User: The target is a glyoxalase/fosfomycin resistance/dioxygenase domain-containing protein: MFIVSLPIEDRSRSHAFYRSLGLRPVGPLAEDGLPEPLQFDLSEGARLMLVPKGGFGWVTGNRPVAPHGTSECLLGLSAPSEDALDDLVHRAQQAGAELVMKPAHRPWGYTAVVADPDDHAWMITVVPQNGAGSSSAS

The starting minibinder is: GEEERERVREFIERNHARIARAVLDAFLARVERGEIDLNDKDDSVLSALYRTVLEVVADYIDYLDEMELQVLFFGAQRRLIERLEERARQ

The two are predicted to dock like this:
Amino acid sequence: MFIVSLPIEDRSRSHAFYRSLGLRPVGPLAEDGLPEPLQFDLSEGARLMLVPKGGFGWVTGNRPVAPHGTSECLLGLSAPSEDALDDLVHRAQQAGAELVMKPAHRPWGYTAVVADPDDHAWMITVVPQNGAGSSSAS
Amino acid sequence: GEEERERVREFIERNHARIARAVLDAFLARVERGEIDLNDKDDSVLSALYRTVLEVVADYIDYLDEMELQVLFFGAQRRLIERLEERARQ
């Protein structure tokens, strides 16, 4: 199991945000009916875990949480088409994301970058569902 | 066996909120008895909280993996933070 753990300020806010991206919540429920800690399936064998900021430092050996406006990592999500990517970005923005890089054609493909409500950055890229069609990379 | 392991895991998961509250209650009782000092550094306080998780589920420890224990720890830790924030507002 691969796990990405991110510190968050507000469970309800983060739950709403990642639900808007289409991620499936998993794990045992707290009294408010939300998983605790918040957990979402990313892919088979991969999980996002969203933990209280106050406890995050303890599990990292007292490393400070990255300040707002900085990024130590850039997490990736795929969309099956340009229209799906545009829709995902719109849903992310309506759920409170900052648009860091607009959807655009770039040397590495059609991409956008959004920051979640706790300033964690996600790059969204188009990965076509046509598994046989892209052999030109050889 | 494996049947008992699954039964224990299901019980812990179904009762997560109740167990996390029991951990906090046990932890705070130890604070009241002077066994834990909340004025210590955060890593000492959180280590004591994790040991309290292990104490509360001691009879089931062999059925739980590290991730399940961390889930209980973060549940108890969130409740501790909320309790401390409430006291600061009094």
């Amino acid at each position: 199991m691969f796990i990405v753990s991110l510190p968050i300020e507000d469970r309800s806010r983060s739950h709403a945000f990642y639900r808007s991206l289409g991620l499936r919540p998993v794990g045992p429920l707290a009294e408010d009916g939300l998983p605790e800690p918040l957990q979402f399936d990313l892919s088979e064998g991969a999980r996002l875990m969203l933990v209280p900021k106050g406890g995050f430092g303890w599990v990292t050996g007292n490393r400070p949480v990255a300040p707002h406006g900085t990024s130590e990592c850039l997490l990736g999500l795929s969309a099956p088409s340009e229209d799906a990517l545009d829709d995902l970005v719109h849903r992310a923005q309506q759920a409170g994301a900052e648009l860091v890089m607009k959807p655009a054609h770039r040397p590495w493909g059609y991409t956008a970058v959004v920051a979640d409500p706790d300033d964690h950055a996600w790059m969204i890229t188009v990965v076509p569902q046509n598994g046989a069609g892209s052999s030109s990379a050889s | 066996g494996e049947e008992e392991r699954e039964r224990v895991r299901e019980f812990i998961e179904r009762n997560h909120a109740r167990i996390a509250r029991a951990v906090l209650d046990a932890f705070l009782a130890r604070v009241e008895r002077g066994e834990i000092d909340l004025n210590d550094k955060d890593d000492s306080v959180l280590s004591a909280l994790y040991r309290t998780v292990l104490e509360v589920v001691a009879d089931y420890i062999d059925y739980l993996d590290e991730m399940e224990l961390q889930v209980l720890f973060f549940g108890a830790q969130r409740r501790l933070i909320e309790r401390l924030e409430e006291r600061a507002r009094q």

Model: All structures and binding changes discussed here are computed predictions, not laboratory measurements.

User: In binder helix 3, Phe73 rests against target Trp58. Does F73D leave predicted binding unchanged?

Model: No, predicted binding drops sharply, and the candidate has no reliable bound arrangement. A short, charged side chain is probably a poor substitute for an aromatic ring beside tryptophan.

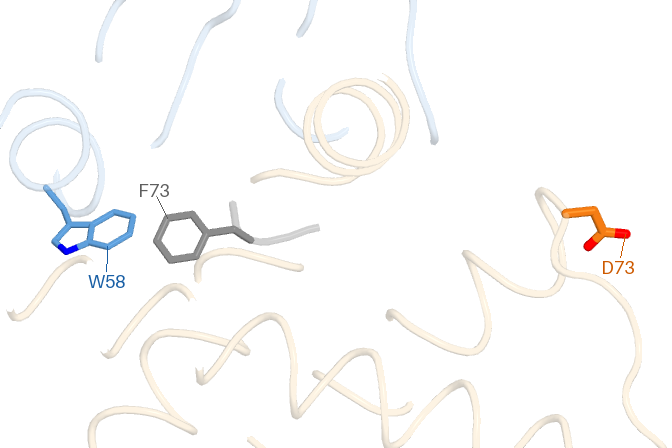
F73D overlaid on the earlier pose near target Trp58, with the old side chain gray, the new one orange and the target blue. Each close-up shows one of several predicted models, with close polar atoms joined by dashes; the text follows the consensus of the predictions, so the two can differ.

User: Glu13 in helix 1 touches target Pro28, while binder loop residue Asp42 has no steady contact. Is E13M/D42G predicted to bind more tightly than the starting design?

Model: Yes, tighter binding is predicted, and both swaps carry forward. Met13 stays against target Pro28, and Gly42 grazes target Trp58 and Asn62. The pose shifts: binder Val45 reaches Trp58, and binder His16 trades its hydrogen bond with target Glu36 for one with the target's Leu29 backbone. Methionine may suit the nonpolar proline ring, and glycine may loosen the loop, but their contributions cannot be separated.

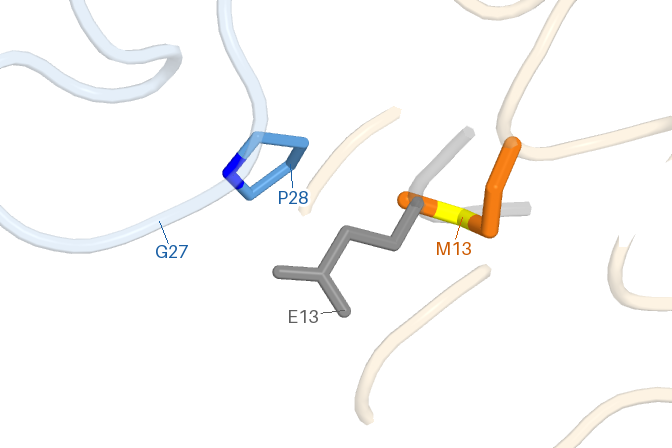
E13M beside target Gly27 and Pro28.

User: Val71 in helix 3 now touches target Pro28. If we introduce V71N, should we expect improvement?

Model: Yes, improvement is expected, making this the best design so far. Asn71 contacts target Pro28 and Pro37 and hydrogen bonds to target Gln39, while binder His16 regains its bond to target Glu36. The amide probably helps by adding a polar contact that valine cannot make.

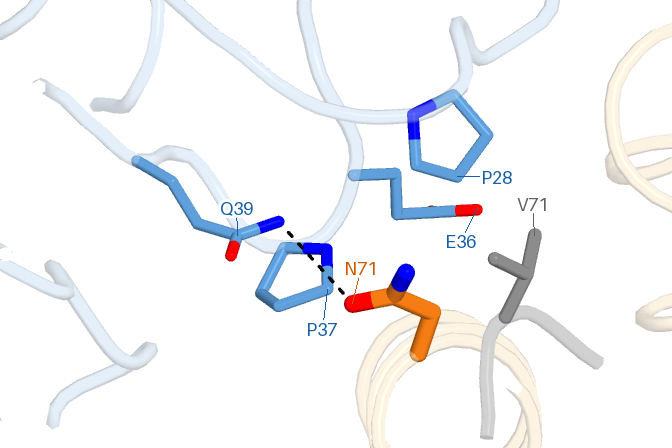
V71N among target Pro28, Glu36, Pro37 and Gln39.

User: In helix 1, Met13 touches target Gly27 and Pro28; His16 touches Pro28 and hydrogen bonds to target Glu36. Is the predicted effect of M13R/H16F on affinity enhancing, neutral or detrimental?

Model: Strongly detrimental in the prediction, with no dependable placement on the target. Phenylalanine cannot supply histidine's hydrogen bond, and arginine brings charge to a nonpolar contact. Either could contribute.

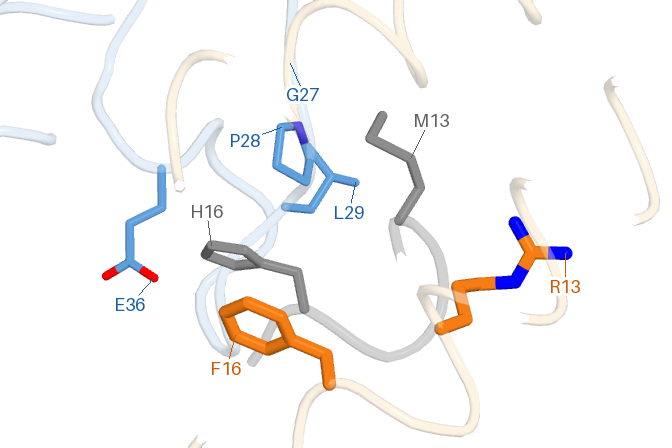
M13R/H16F overlaid on the earlier pose near target Gly27, Pro28, Leu29 and Glu36.

User: In helix 3, Met67 grazes target Ile3, Gln39 and Arg47, and Gly75 just reaches target Glu36. Does M67S/G75K leave modelled binding unchanged?

Model: No, modelled binding falls steeply, and the binder's position becomes uncertain. Lysine may need room that glycine does not, although the serine could also matter.

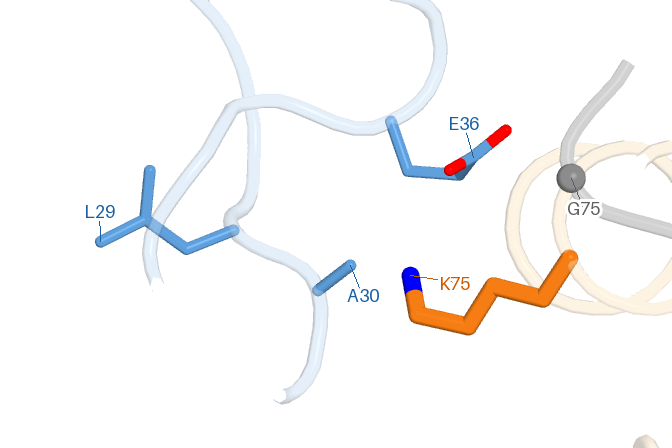
G75K near target Leu29, Ala30 and Glu36.

User: Ala17 in helix 1 touches target Ala30 and Glu31; binder Asn71 contacts target Pro28, Pro37 and Gln39. Is A17T/N71S predicted to bind more tightly than the best design so far?

Model: No, predicted binding is weaker. Thr17 keeps only Glu31. Ser71 keeps Pro28 and bonds to the target's Glu36 backbone, but loses Pro37 and Gln39, while binder His16 loses its Glu36 bond. Serine may be too short to replace asparagine, though threonine may share the blame.

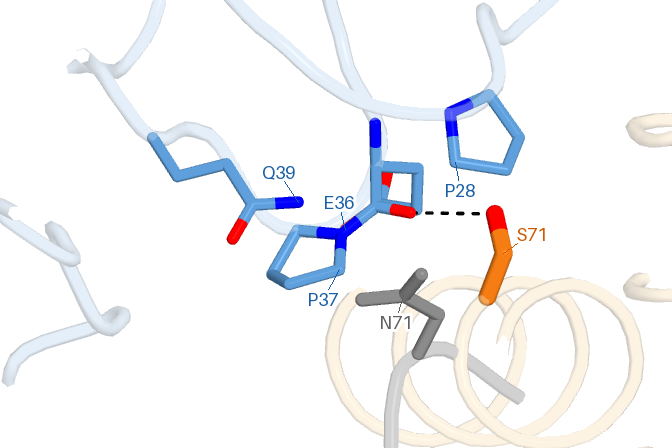
N71S among target Pro28, Glu36, Pro37 and Gln39.

User: In helix 3, Arg78 touches target Arg11 and Pro52 and forms a salt bridge with target Glu36. Neighboring Arg79 pairs with target Glu31 and Glu36. Should we expect R78S/R79E to improve the binder?

Model: No, expect a large decline, with no convincing complex. The likely cause is removing both positive partners of an acidic target loop while placing a negative charge beside it.

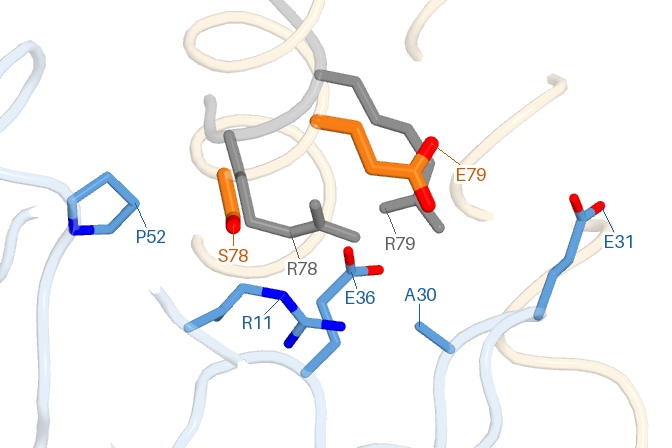
R78S/R79E with target Arg11, Glu31, Glu36 and Pro52.

User: Binder His16 bonds to target Glu36. Gln77 in helix 3 bonds to the target's Gly55 backbone and touches its Trp58. How would you classify H16N/Q77S for predicted affinity?

Model: As strongly detrimental in the model. Asn16 keeps target Pro28 but loses Glu36, and Ser77 makes no lasting contact. Both shorter side chains probably fall short of their partners, weakening two regions at once.

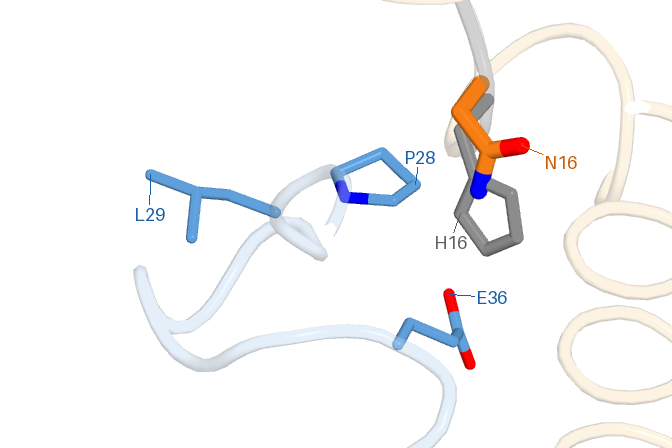
H16N beside target Pro28, Leu29 and Glu36.

User: Phe74 in helix 3 lies against target Pro37, Met49 and Val59, and binder Arg78 pairs with target Glu36. Does F74I/R78E leave predicted binding unchanged?

Model: No, predicted binding goes down. Ile74 loses Val59, and Glu78 retains only target Pro52. Reduced packing and the lost salt bridge plausibly outweigh any relief from removing a positive charge near target Arg11.

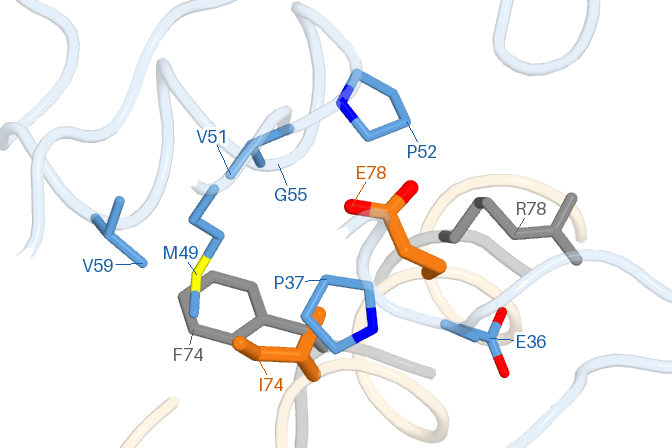
F74I/R78E with target Glu36, Pro37, Met49, Pro52 and Val59.

User: Binder Met67 lightly touches target Ile3, Gln39 and Arg47, as binder Gly75 does target Glu36. Is M67P/G75A predicted to tighten binding?

Model: No, predicted binding is far weaker, and no trustworthy pose emerges. Proline could distort helix 3, or even alanine's methyl group could crowd position 75; this candidate cannot distinguish them.

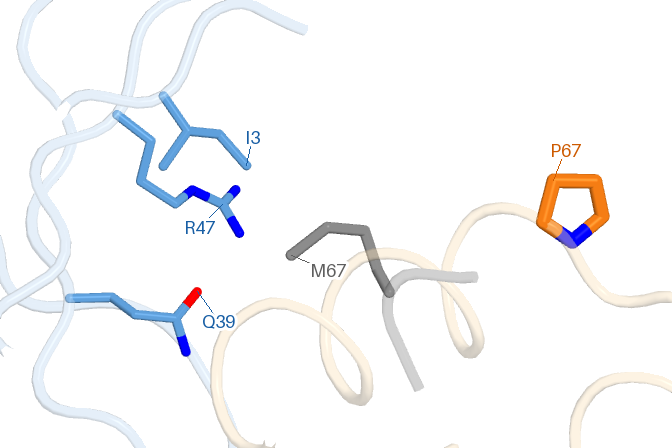
M67P overlaid on the earlier pose near target Ile3, Gln39 and Arg47.

User: Arg21 in helix 1 forms a salt bridge with target Glu31. If we introduce R21K, should we expect improvement?

Model: No, expect no meaningful change, so arginine stays. Lys21 has no steady target contact, suggesting that this bridge is dispensable, perhaps because binder Arg79 also pairs with Glu31.

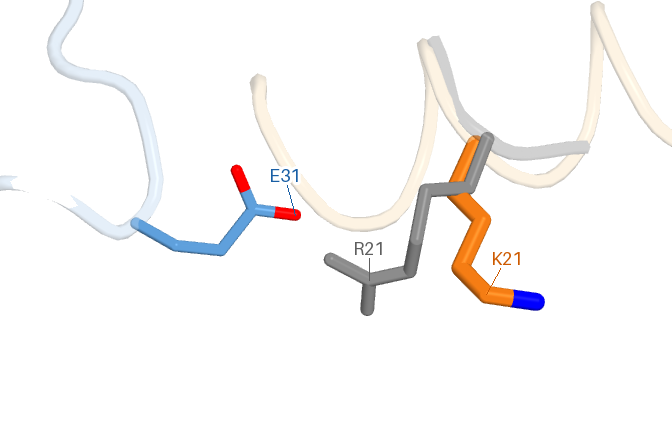
R21K near target Glu31.

User: Binder Gly75 skims target Glu36. Is G75N alone predicted to be enhancing, neutral or detrimental?

Model: Severely detrimental to predicted affinity, leaving the binder without a credible placement. This isolates position 75 and suggests that helix 3 lies too close to the target loop to accommodate the side chain.

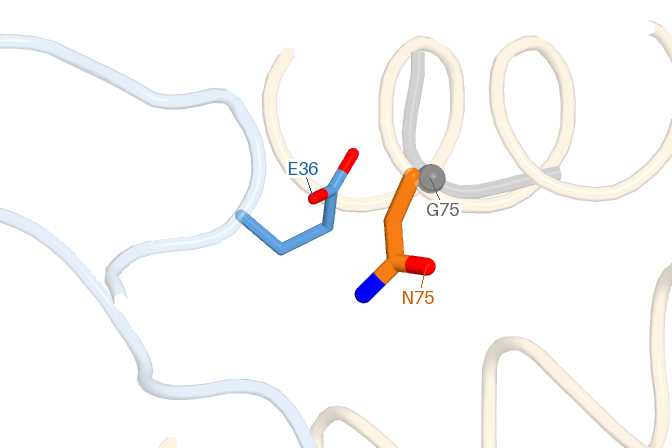
G75N near target Glu36.

User: Binder His16 touches target Pro28 and bonds to target Glu36. Does H16L leave computed binding unchanged?

Model: No, computed binding decreases. Leu16 only brushes target Leu29, and binder Asn71 loses target Pro37. Histidine probably helps position the target loop through a hydrogen bond that leucine cannot form.

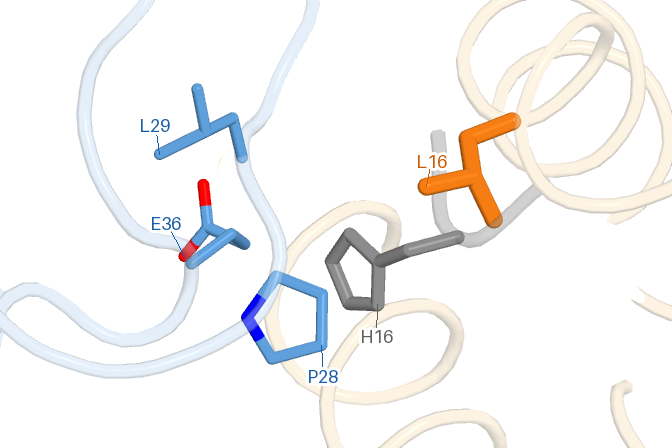
H16L beside target Pro28, Leu29 and Glu36.

User: Binder Phe73 now just grazes target Val59, while its neighbor Phe74 contacts target Pro37, Met49 and Val59. Is F73T/F74L predicted to bind more tightly than the best design so far?

Model: No, much weaker binding is predicted, with no reliable pose. Removing both rings probably leaves a hydrophobic patch poorly filled. Both candidates replacing Phe73 fare badly, which its sparse contacts do not readily explain.

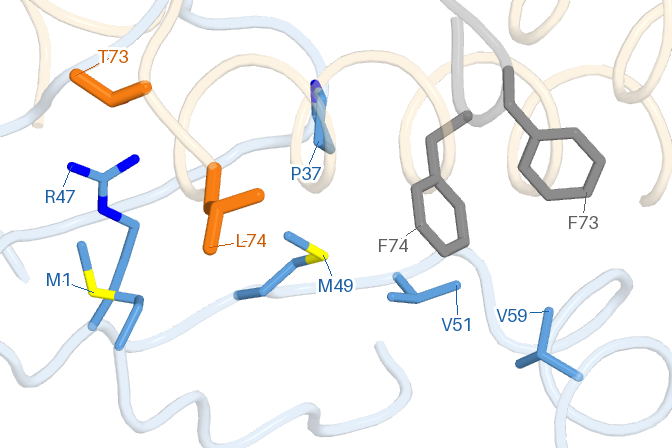
F73T/F74L overlaid on the earlier pose near target Pro37, Met49, Val51 and Val59.

User: Leu46 in helix 2 brushes target Trp58 and Val59. Binder Gln77 touches Trp58 and bonds to the target's Gly55 backbone. Should we expect improvement from L46P/Q77F?

Model: Yes, improvement is expected, and this becomes the best design so far. Phe77 spreads across target Val51, Pro52, Gly55, Trp58 and Val59, while binder Pro46 and Ile81 settle against Trp58. Covering this nonpolar patch probably more than repays the lost hydrogen bond, though neither swap is tested alone.

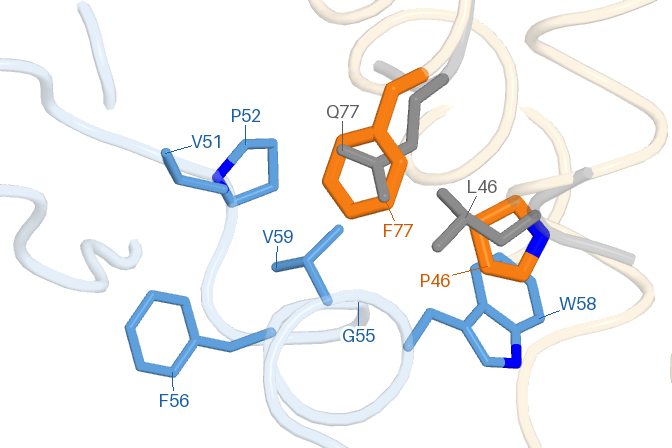
L46P/Q77F with target Val51, Pro52, Gly55, Trp58 and Val59.

User: Binder Asn71 touches target Pro28 and Pro37 and bonds to target Gln39. Further along helix 3, Leu84 grazes target Trp58. How would you classify the predicted effect of N71I/L84W?

Model: Strongly detrimental to modelled affinity. Ile71 keeps only Pro28, Trp84 finds no steady partner, and binder His16 loses its bonds to target Glu36. This fits a preference for an amide at position 71, although the bulky tryptophan may contribute.

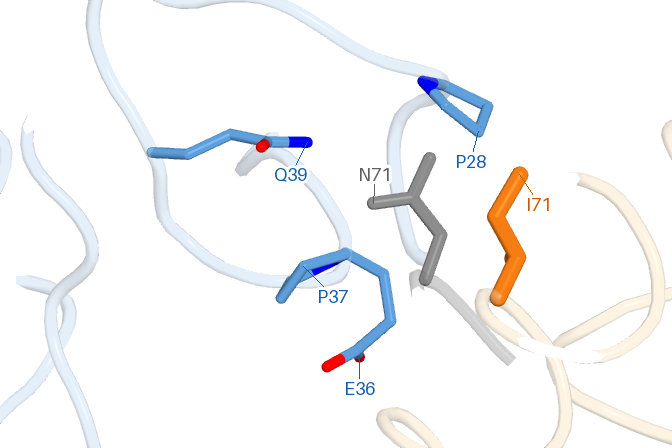
N71I among target Pro28, Glu36, Pro37 and Gln39.

User: Binder Gly75 now lightly contacts target Glu36 and Pro37. Does G75H leave predicted binding unchanged?

Model: No, predicted binding falls greatly. His75 presses against target Ala30 and Glu36, but binder His16 loses its packing and a hydrogen bond with Glu36. The added ring appears to displace a more useful interaction.

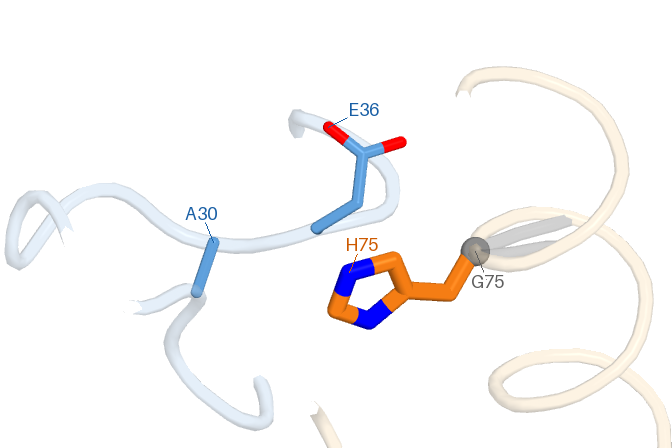
G75H beside target Ala30 and Glu36.

User: Binder Gly75 has those same light contacts, and Ile81 in helix 3 meets target Pro52, Gly54, Gly55 and Trp58. Is G75R/I81L predicted to bind more tightly?

Model: No, predicted binding is far weaker. Leu81 keeps the same partners. Arg75 gains a salt bridge to target Glu31 and a bond to the target's Leu29 backbone, yet binder His16 loses its hold on target Glu36. Crowding at position 75 is the likelier cause, given the single swaps there.

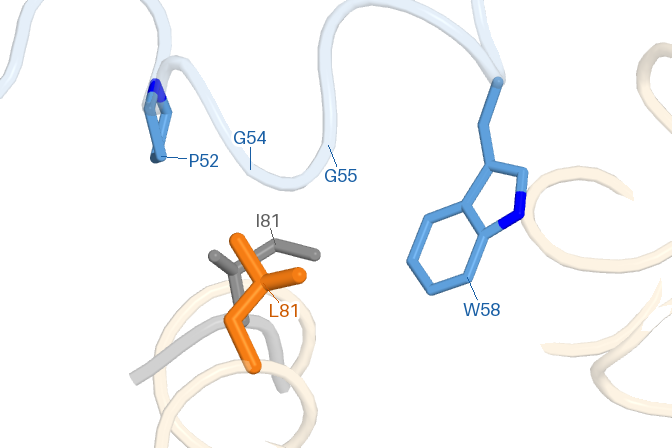
I81L among target Pro52, Gly54, Gly55 and Trp58.

User: Which design is best overall?

Model: The one carrying E13M/D42G/L46P/V71N/Q77F, predicted to bind far better than the start: GEEERERVREFIMRNHARIARAVLDAFLARVERGEIDLNDKGDSVPSALYRTVLEVVADYIDYLDEMELQNLFFGAFRRLIERLEERARQ

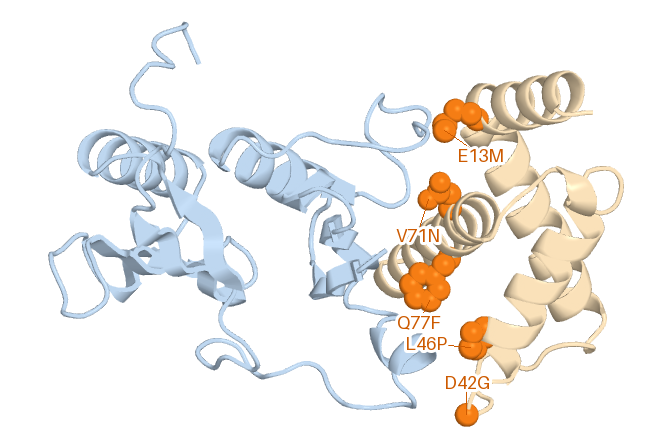
The final complex, with the target pale blue, the binder pale orange and side chains that differ from the start as orange spheres.

User: What does this target want from a binder?

Model: The predictions favor hydrophobic coverage around target Val51, Pro52, Trp58 and Val59. Binder Phe74 and Phe77 supply aromatic rings, supported by Val45, Pro46, Leu80 and Ile81, and Phe73 is worth retaining.

Along the target's stretch from Pro28 to Gln39, they favor hydrogen bonds from binder His16 and Asn71, with positive Arg78 and Arg79 facing the glutamates. Binder Met13 and Gly42 are supported only as a pair, and the Arg21 salt bridge appears optional.

They disfavor acidic residues at binder positions 73, 78 and 79, though the last two change only in combination, and shorter or nonpolar replacements at 16 and 71. Position 75 is best left as glycine: every candidate with a side chain there fares far worse, even when it makes new contacts.